# Mutating a minibinder against a Bacillota transcriptional regulator

A glutamine on one helix of the target, a transcriptional regulator from Bacillota, lay within reach of two helices of a 92-residue minibinder. Nothing was measured in the laboratory: all structures were predicted, and each effect was judged by a computed score for the interface.

Target sequence: MSTMKKLPDAEFDIMKVIWANEPPITANMIMEQLGNEKEWKVQTAISMLLRLVDRGFLRTEKNGKERTYYPLVSKEDYLKFETSNFMKQYHDNSFLDLVHTLYEGKAVTDEDIDELLQWAKKRRG

Starting binder: DEEEEESDEERERINRFEDLFYEIYEFAREQLGEEDREEFIDYLIEFVERYGDEFDDRFEDPHSFRRFMKEHGPGGFRILFEILERLLERLQ

In silico complex, binder last:
């Protein structure tokens, strides 16, 4: 059946707008908050919204002349899904492998590691 | 005034494209399995990217729509054009 899929960047940007606003969401709101800045054609935004509906990220209904959209997948659930898949695919579910990669790439600092250690000690205490 | 009129016109344009796209989608959902539907939606997105500016008010008028399809031909979008033609015949 429908399995949650990693979103392309543009569709993720749309979901970020949807998650940041109270439903109902309309295509006009997407154009105003994102599409016009990105110089998207309105048809592009509508096509991506349709993709999100087909993939189960949104439901949609028509109220009079205007179509409205509602999230079916929370931001928290999507991030858990994406992070889990990223960890499985690239780091063999090894947290230490992830931390090593980030540290060697200078994405985290010694201070970040110290903060992680303090967080871990507090949680276990 | 003029700013309000332009906003209303854009909102109506958005609504028209939404209505068309969801009629296409509902037809595709009825006719296609999940994999074929995903491929169809990929074609629709690519078509809109390529020809979106030429999709003005003509899609509510079957005669203008058929003229547009003749001008651009099926090419690599053959499945999309066949589905759109069948939908257009249904909406007459």
């Amino acid at each position: 059946m429908s399995t949650m899929k990693k979103l392309p960047d543009a569709e993720f940007d749309i979901m970020k707008v949807i998650w940041a606003n109270e439903p109902p969401i309309t295509a006009n709101m997407i154009m105003e908050q994102l599409g016009n800045e990105k110089e998207w054609k309105v048809q592009t935004a509508i096509s991506m919204l349709l993709r999100l509906v087909d993939r189960g990220f949104l439901r949609t209904e028509k109220n009079g002349k205007e179509r409205t959209y509602y999230p079916l997948v929370s931001k928290e659930d999507y991030l858990k899904f994406e992070t889990s898949n990223f960890m499985k695919q690239y780091h063999d579910n090894s947290f230490l492998d992830l931390v090593h990669t980030l540290y060697e790439g200078k994405a985290v600092t010694d201070e970040d590691i110290d903060e992680l250690l303090q967080w871990a000690k507090k949680r276990r205490g | 005034d003029e700013e309000e009129e332009e906003s209303d016109e854009e909102r109506e344009r958005i609504n028209r494209f939404e209505d068309l796209f969801y009629e296409i989608y509902e037809f595709a959902r009825e006719q296609l399995g999940e994999e074929d539907r995903e491929e169809f939606i990929d074609y629709l997105i690519e078509f809109v990217e390529r020809y979106g500016d030429e999709f003005d008010d003509r899609f509510e008028d079957p005669h203008s729509f058929r003229r547009f399809m003749k001008e651009h031909g099926p090419g690599g979008f053959r499945i999309l054009f066949e589905i759109l033609e069948r939908l257009l015949e249904r909406l007459q």

The binder's first helix laid I14, F17, F21, Y22 and Y25 across a largely nonpolar strip formed by target V42, I46 and L50. Its second helix ran past target R51, S47 and the glutamine, Q43. Each mutant was made from, and compared with, the best design so far, called the reference. All mutations were in the binder.

## I14Y and F17W

This mutant ranked level with the reference. On the first helix, Y14 kept the isoleucine's contacts with target N28 and V42 and added M31, while W17 held Q43 but lost V42. Larger rings apparently fitted here without net benefit.

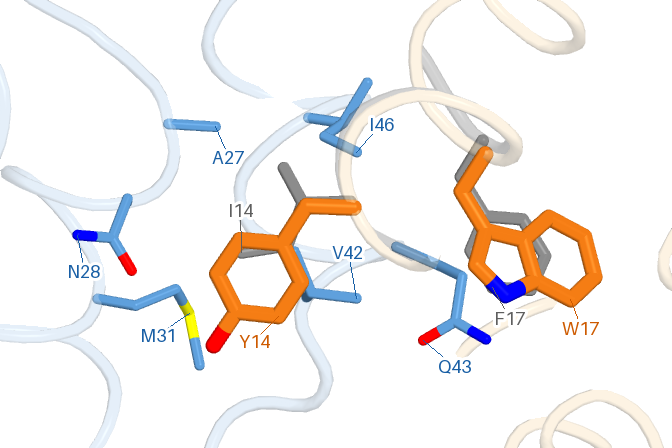
I14Y and F17W near target N28, M31, V42 and Q43, with old side chains gray, new ones orange and target residues blue. Here and below, any dashes link polar atoms that lie close in one sampled model; the discussion ignores those that don't recur across predictions.

## I14Y and D19Q

Again the ranking was essentially unchanged. Y14 touched only target V42 this time, and Q19 exchanged the aspartate's salt bridge with target K62 for a hydrogen bond to R67. That salt bridge therefore seemed replaceable.

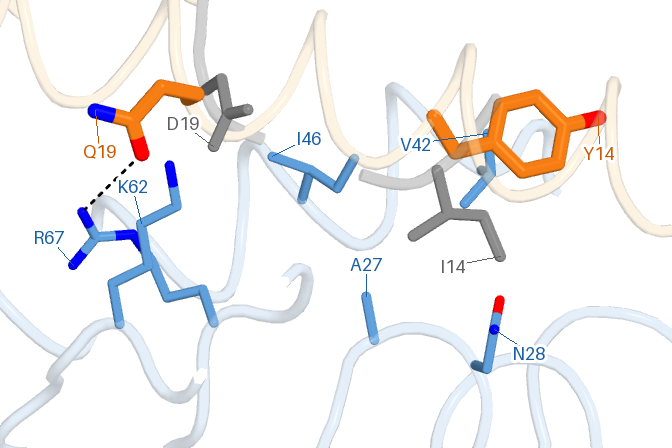
I14Y and D19Q with target N28, V42, K62 and R67.

## N15D and E18K

The mutant was far inferior by the score, and no reliable complex was predicted. N15 had only grazed the target, whereas E18 had lain against target A27, I46 and R67 and hydrogen-bonded to Y69. A lysine there would face the positive R67, making charge reversal the likelier cause.

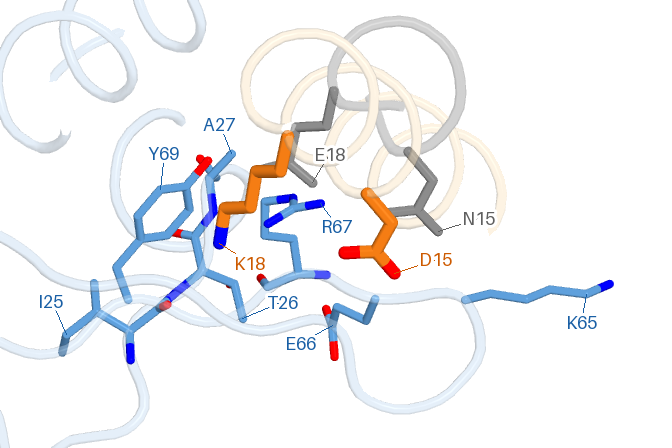
E18K and N15D, laid onto the reference pose, near target A27, K65, R67 and Y69.

## V48D and D53L

These mutations ranked far lower and left the binder's placement uncertain. On the second helix, V48 had rested against target Q43, and just beyond it D53 had touched K41. Burying a carboxylate in place of valine is usually costly, although the two effects were not separated.

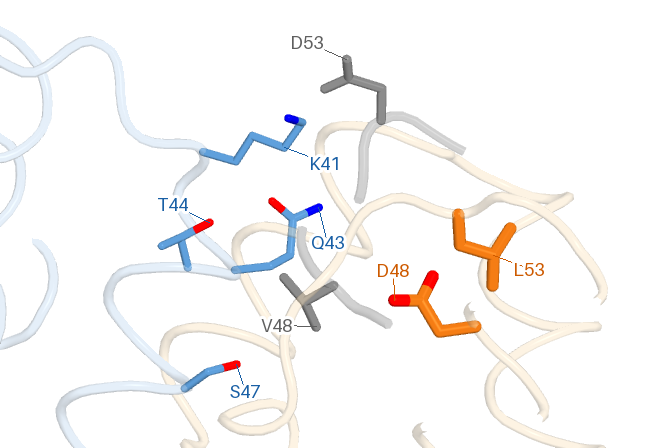
V48D and D53L, superimposed on the reference pose, beside target K41, Q43 and T44.

## Y25N and D53W

The score hardly distinguished this mutant from the reference. Y25 had contacted target L50 and hydrogen-bonded to D54, but asparagine scarcely reached L50. W53 lay against target Q43 instead of K41. Tolerance of a nonpolar residue at 53 suggested that V48D had been the main liability in the previous mutant.

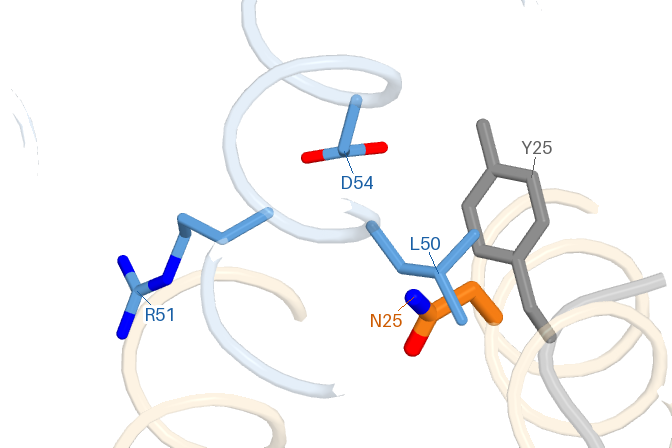
Y25N beside target L50, R51 and D54.

## Y22P and Y25A

This pair ranked much lower, with no dependable binding mode. Y22 had covered target L50, T60, R67 and Y69 and hydrogen-bonded to Y69. Proline removed that ring and, lacking a backbone NH, probably disturbed the first helix. Since position 25 had already accepted a smaller residue, Y22P was the stronger suspect.

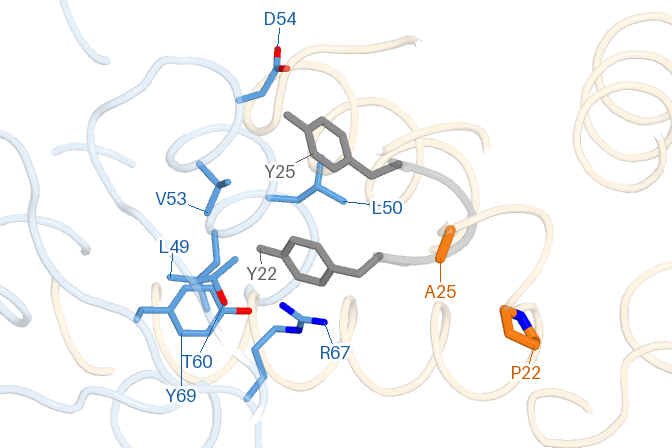
Y22P and Y25A, placed on the reference pose, with target L50, D54, T60, R67 and Y69.

## I14T and Y22R

By the score, this mutant was far inferior, and the prediction settled on no trustworthy arrangement. Threonine offered less nonpolar surface to target N28 and V42 than isoleucine had. Arginine at 22 brought a positive charge toward target R67 and K62, a plausible source of repulsion.

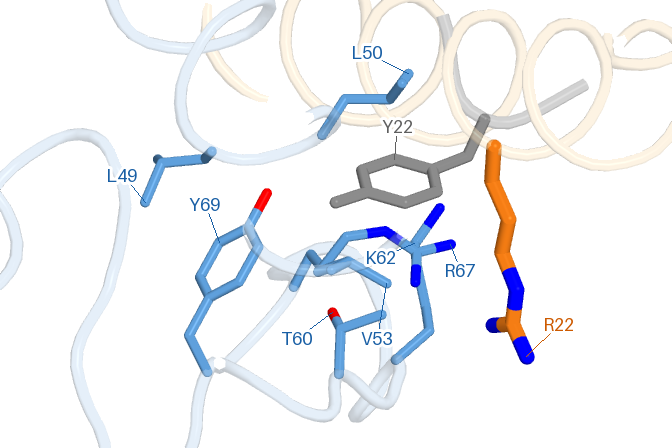
Y22R, overlaid on the reference pose, near target L50, K62, R67 and Y69.

## I41D and G52E

The ranking fell steeply, and the binder could not be placed with confidence. On the second helix, I41 had touched target L50, R51 and D54, so aspartate put a charge beside both a leucine and another acid. G52 had hydrogen-bonded to target Q43 through its backbone, and a side chain might have crowded that approach. Either could explain the loss.

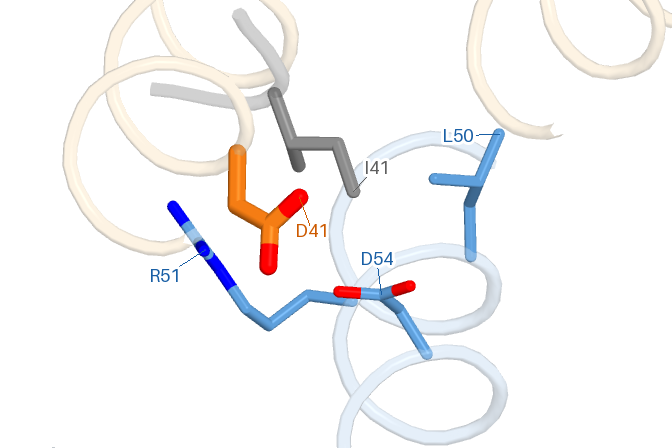
I41D, modelled on the reference pose, against target L50, R51 and D54.

## E34Q and E38K

This mutant ranked neither higher nor lower. Near the start of the second helix, position 34 lost only a glancing contact with target S2. E38 had paired with target K5 but also sat near the like-charged D54. Lysine removed both attraction and repulsion, which may have cancelled.

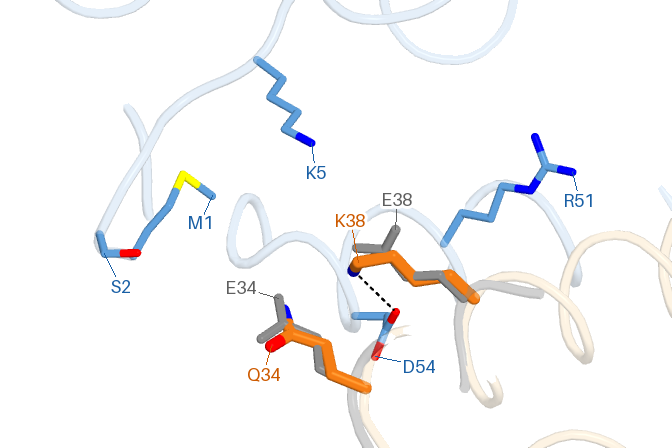
E38K and E34Q near target S2, K5 and D54.

## F17Y and Y22F

The mutant was superior by the score and became the reference, carrying both mutations forward. Y17 kept the ring contacts with target V42 and Q43 and added a hydrogen bond to Q43. F22 gave up target T60 and the hydrogen bond to Y69, but still touched L50, R67 and Y69 and gained V53.

In effect, a hydroxyl had moved from one ring to another. The gain could have come from satisfying the glutamine, from a better nonpolar fit at 22, or from both.

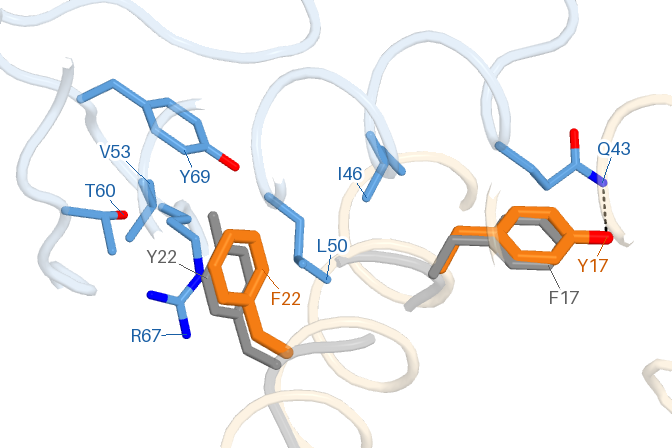
Y22F and F17Y with target Q43, L50, V53, R67 and Y69.

## I14F and Y25D

Against the new reference, this mutant ranked far lower. F14 kept the isoleucine's contacts with target A27, N28 and V42 and added I46. D25 still touched target L50, but replaced a hydrogen bond to D54 with a nearby like charge. Because a ring at 14 and neutral asparagine at 25 had both been tolerated, repulsion was the most economical explanation.

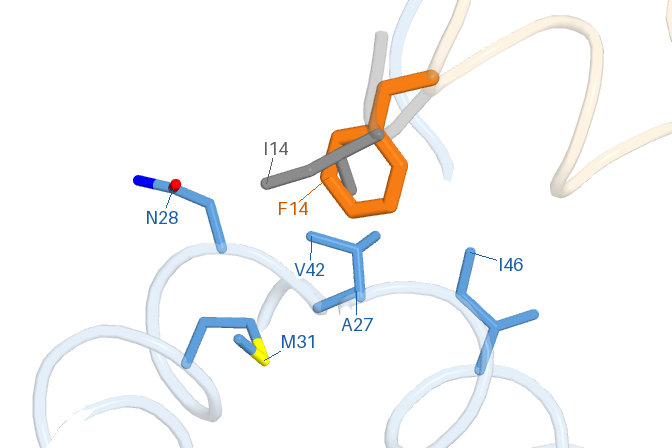
I14F among target A27, N28, V42 and I46.

## L44V and D53R

These mutations were inferior by the score. On the second helix, L44 had brushed target L50, while valine, shorter and less suited to helices, made no lasting contact. D53 had formed a salt bridge with target K41 in this reference, and arginine found no steady partner. As uncharged tryptophan had been tolerated at 53, the positive charge may have mattered more than the missing acid.

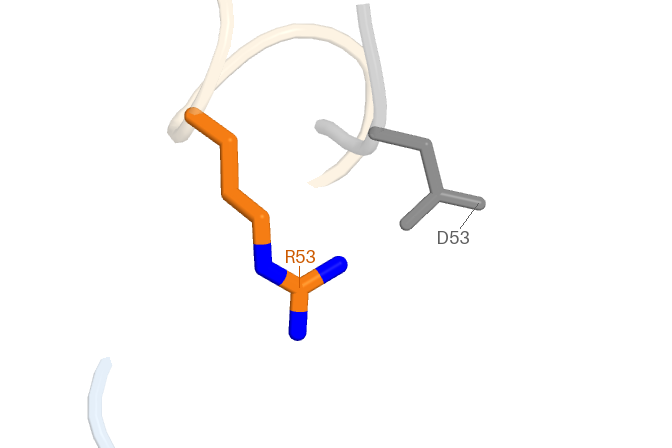
D53R, with the reference binder laid onto the mutant's pose and no target residue close enough to draw.

## I41Y and E49Q

This mutant ranked higher and became the reference, with both mutations retained. Y41 touched only target R51, whereas isoleucine had also reached L50 and D54. E49 had held no steady contact in the preceding reference, but Q49 hydrogen-bonded to target T44 and the backbone of E39 and K41. Elsewhere, binder F22 lost target L50, V53 and Y69, while Y25 gained V53.

Unlike a carboxylate, an amide can donate hydrogen bonds to backbone carbonyls, which plausibly suited this target loop. A tyrosine ring can also lie favorably along an arginine. Neither mutation was tested alone.

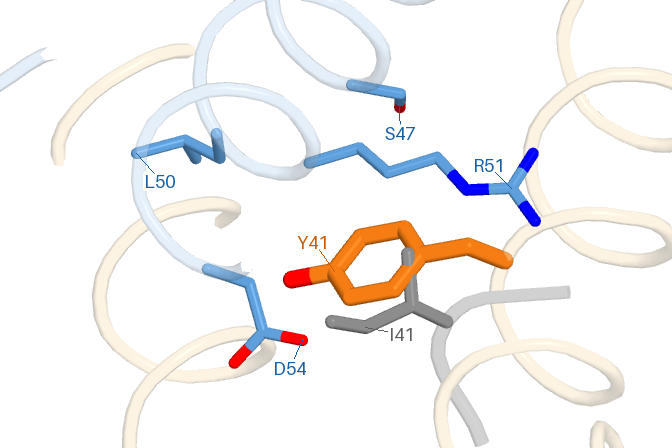
I41Y beside target S47, L50, R51 and D54.

## N15E and G76E

The ranking stayed about the same, so neither mutation was kept. E15 rested against target K65, which asparagine had only skimmed, and loop position 76 made no steady contact before or after. Tolerance of an acid at 15 strengthened the earlier case against E18K.

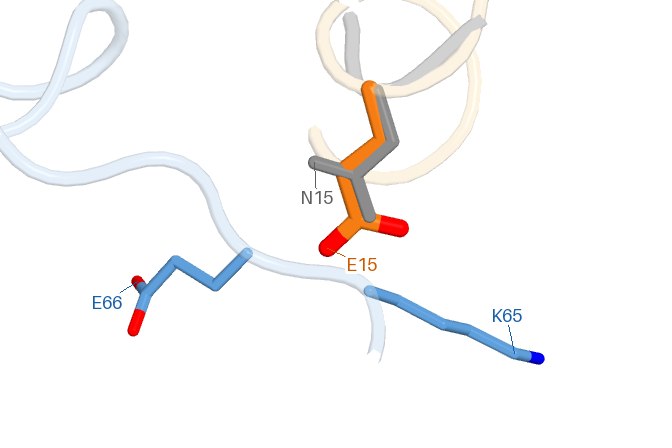
N15E near target K65 and E66.

## F22D and L44A

The score placed this mutant below the reference. F22 had lain against target R67, but aspartate barely reached it or L50, despite its charge being complementary to arginine. A44 lost the leucine's contact with target S47. Both mutations removed nonpolar bulk, probably loosening the fit.

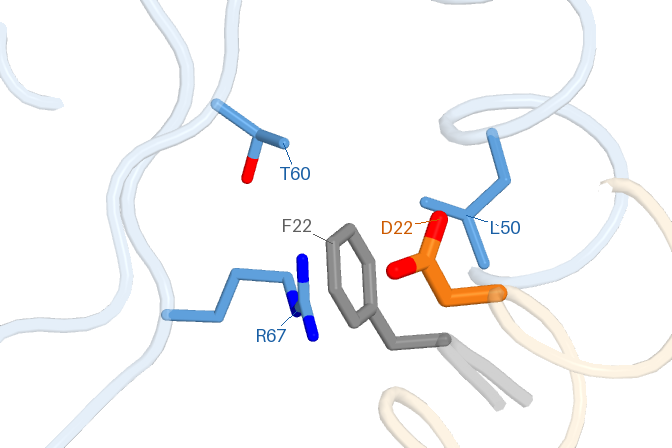
F22D with target L50, T60 and R67.

## F21V and Q49A

This mutant was markedly inferior by the score. In the middle of the first helix, V21 kept target I46 but lost the phenylalanine's contact with Q43. A49 could make none of the glutamine's side-chain hydrogen bonds and barely reached target T44. Both helices thus lost contacts at the same end of the target helix, and either loss may have dominated.

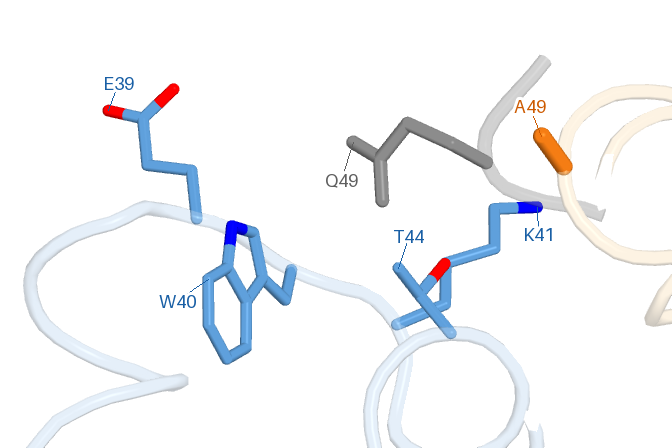
Q49A beside target E39, W40, K41 and T44.

## What the target favored

The best design carried F17Y, Y22F, I41Y and E49Q. It ranked far higher than the starting binder and had a confidently predicted interface.

Final binder: DEEEEESDEERERINRYEDLFFEIYEFAREQLGEEDREEFYDYLIEFVQRYGDEFDDRFEDPHSFRRFMKEHGPGGFRILFEILERLLERLQ

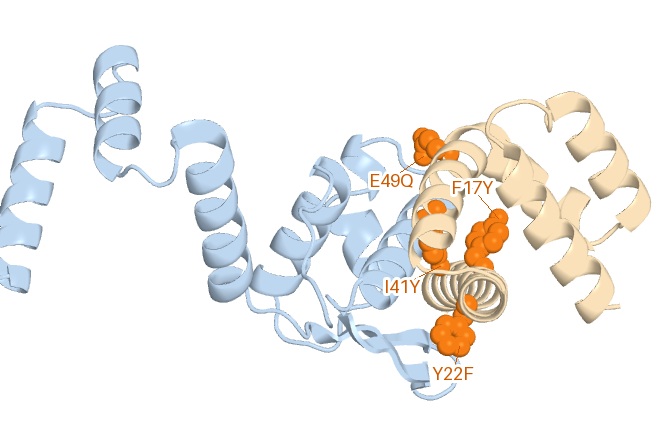
The final complex, with the target pale blue, the binder pale orange and side chains that differ from the start as orange spheres.

Because mutations came in pairs, preferences at single positions remained inferences. Along the first helix, the predictions favored a sizeable hydrophobic residue at 14, tyrosine at 17 and phenylalanine at 21, covering target V42, Q43 and I46. Toward target R67 and Y69, they favored glutamate at 18 and an aromatic ring at 22, where no hydroxyl was needed.

Along the second helix, they favored tyrosine at 41 against target R51, with binder D42 supplying a salt bridge to the same arginine. Nonpolar L44, I45 and V48 covered target S47, M48, Q43 and T44. Glutamine at 49 suited target T44 and the preceding loop, and glycine at 52 lay close to Q43.

The predictions disfavored mutants with positive charge at 18, 22 or 53, near the target's basic residues, or with aspartate at 25 or 41, near target D54. Aspartate at 22 or 48, proline in the first helix and smaller side chains at 21, 44 or 49 likewise appeared only in mutants that ranked lower. Positions 15, 19, 34, 38 and 76 seemed the most permissive.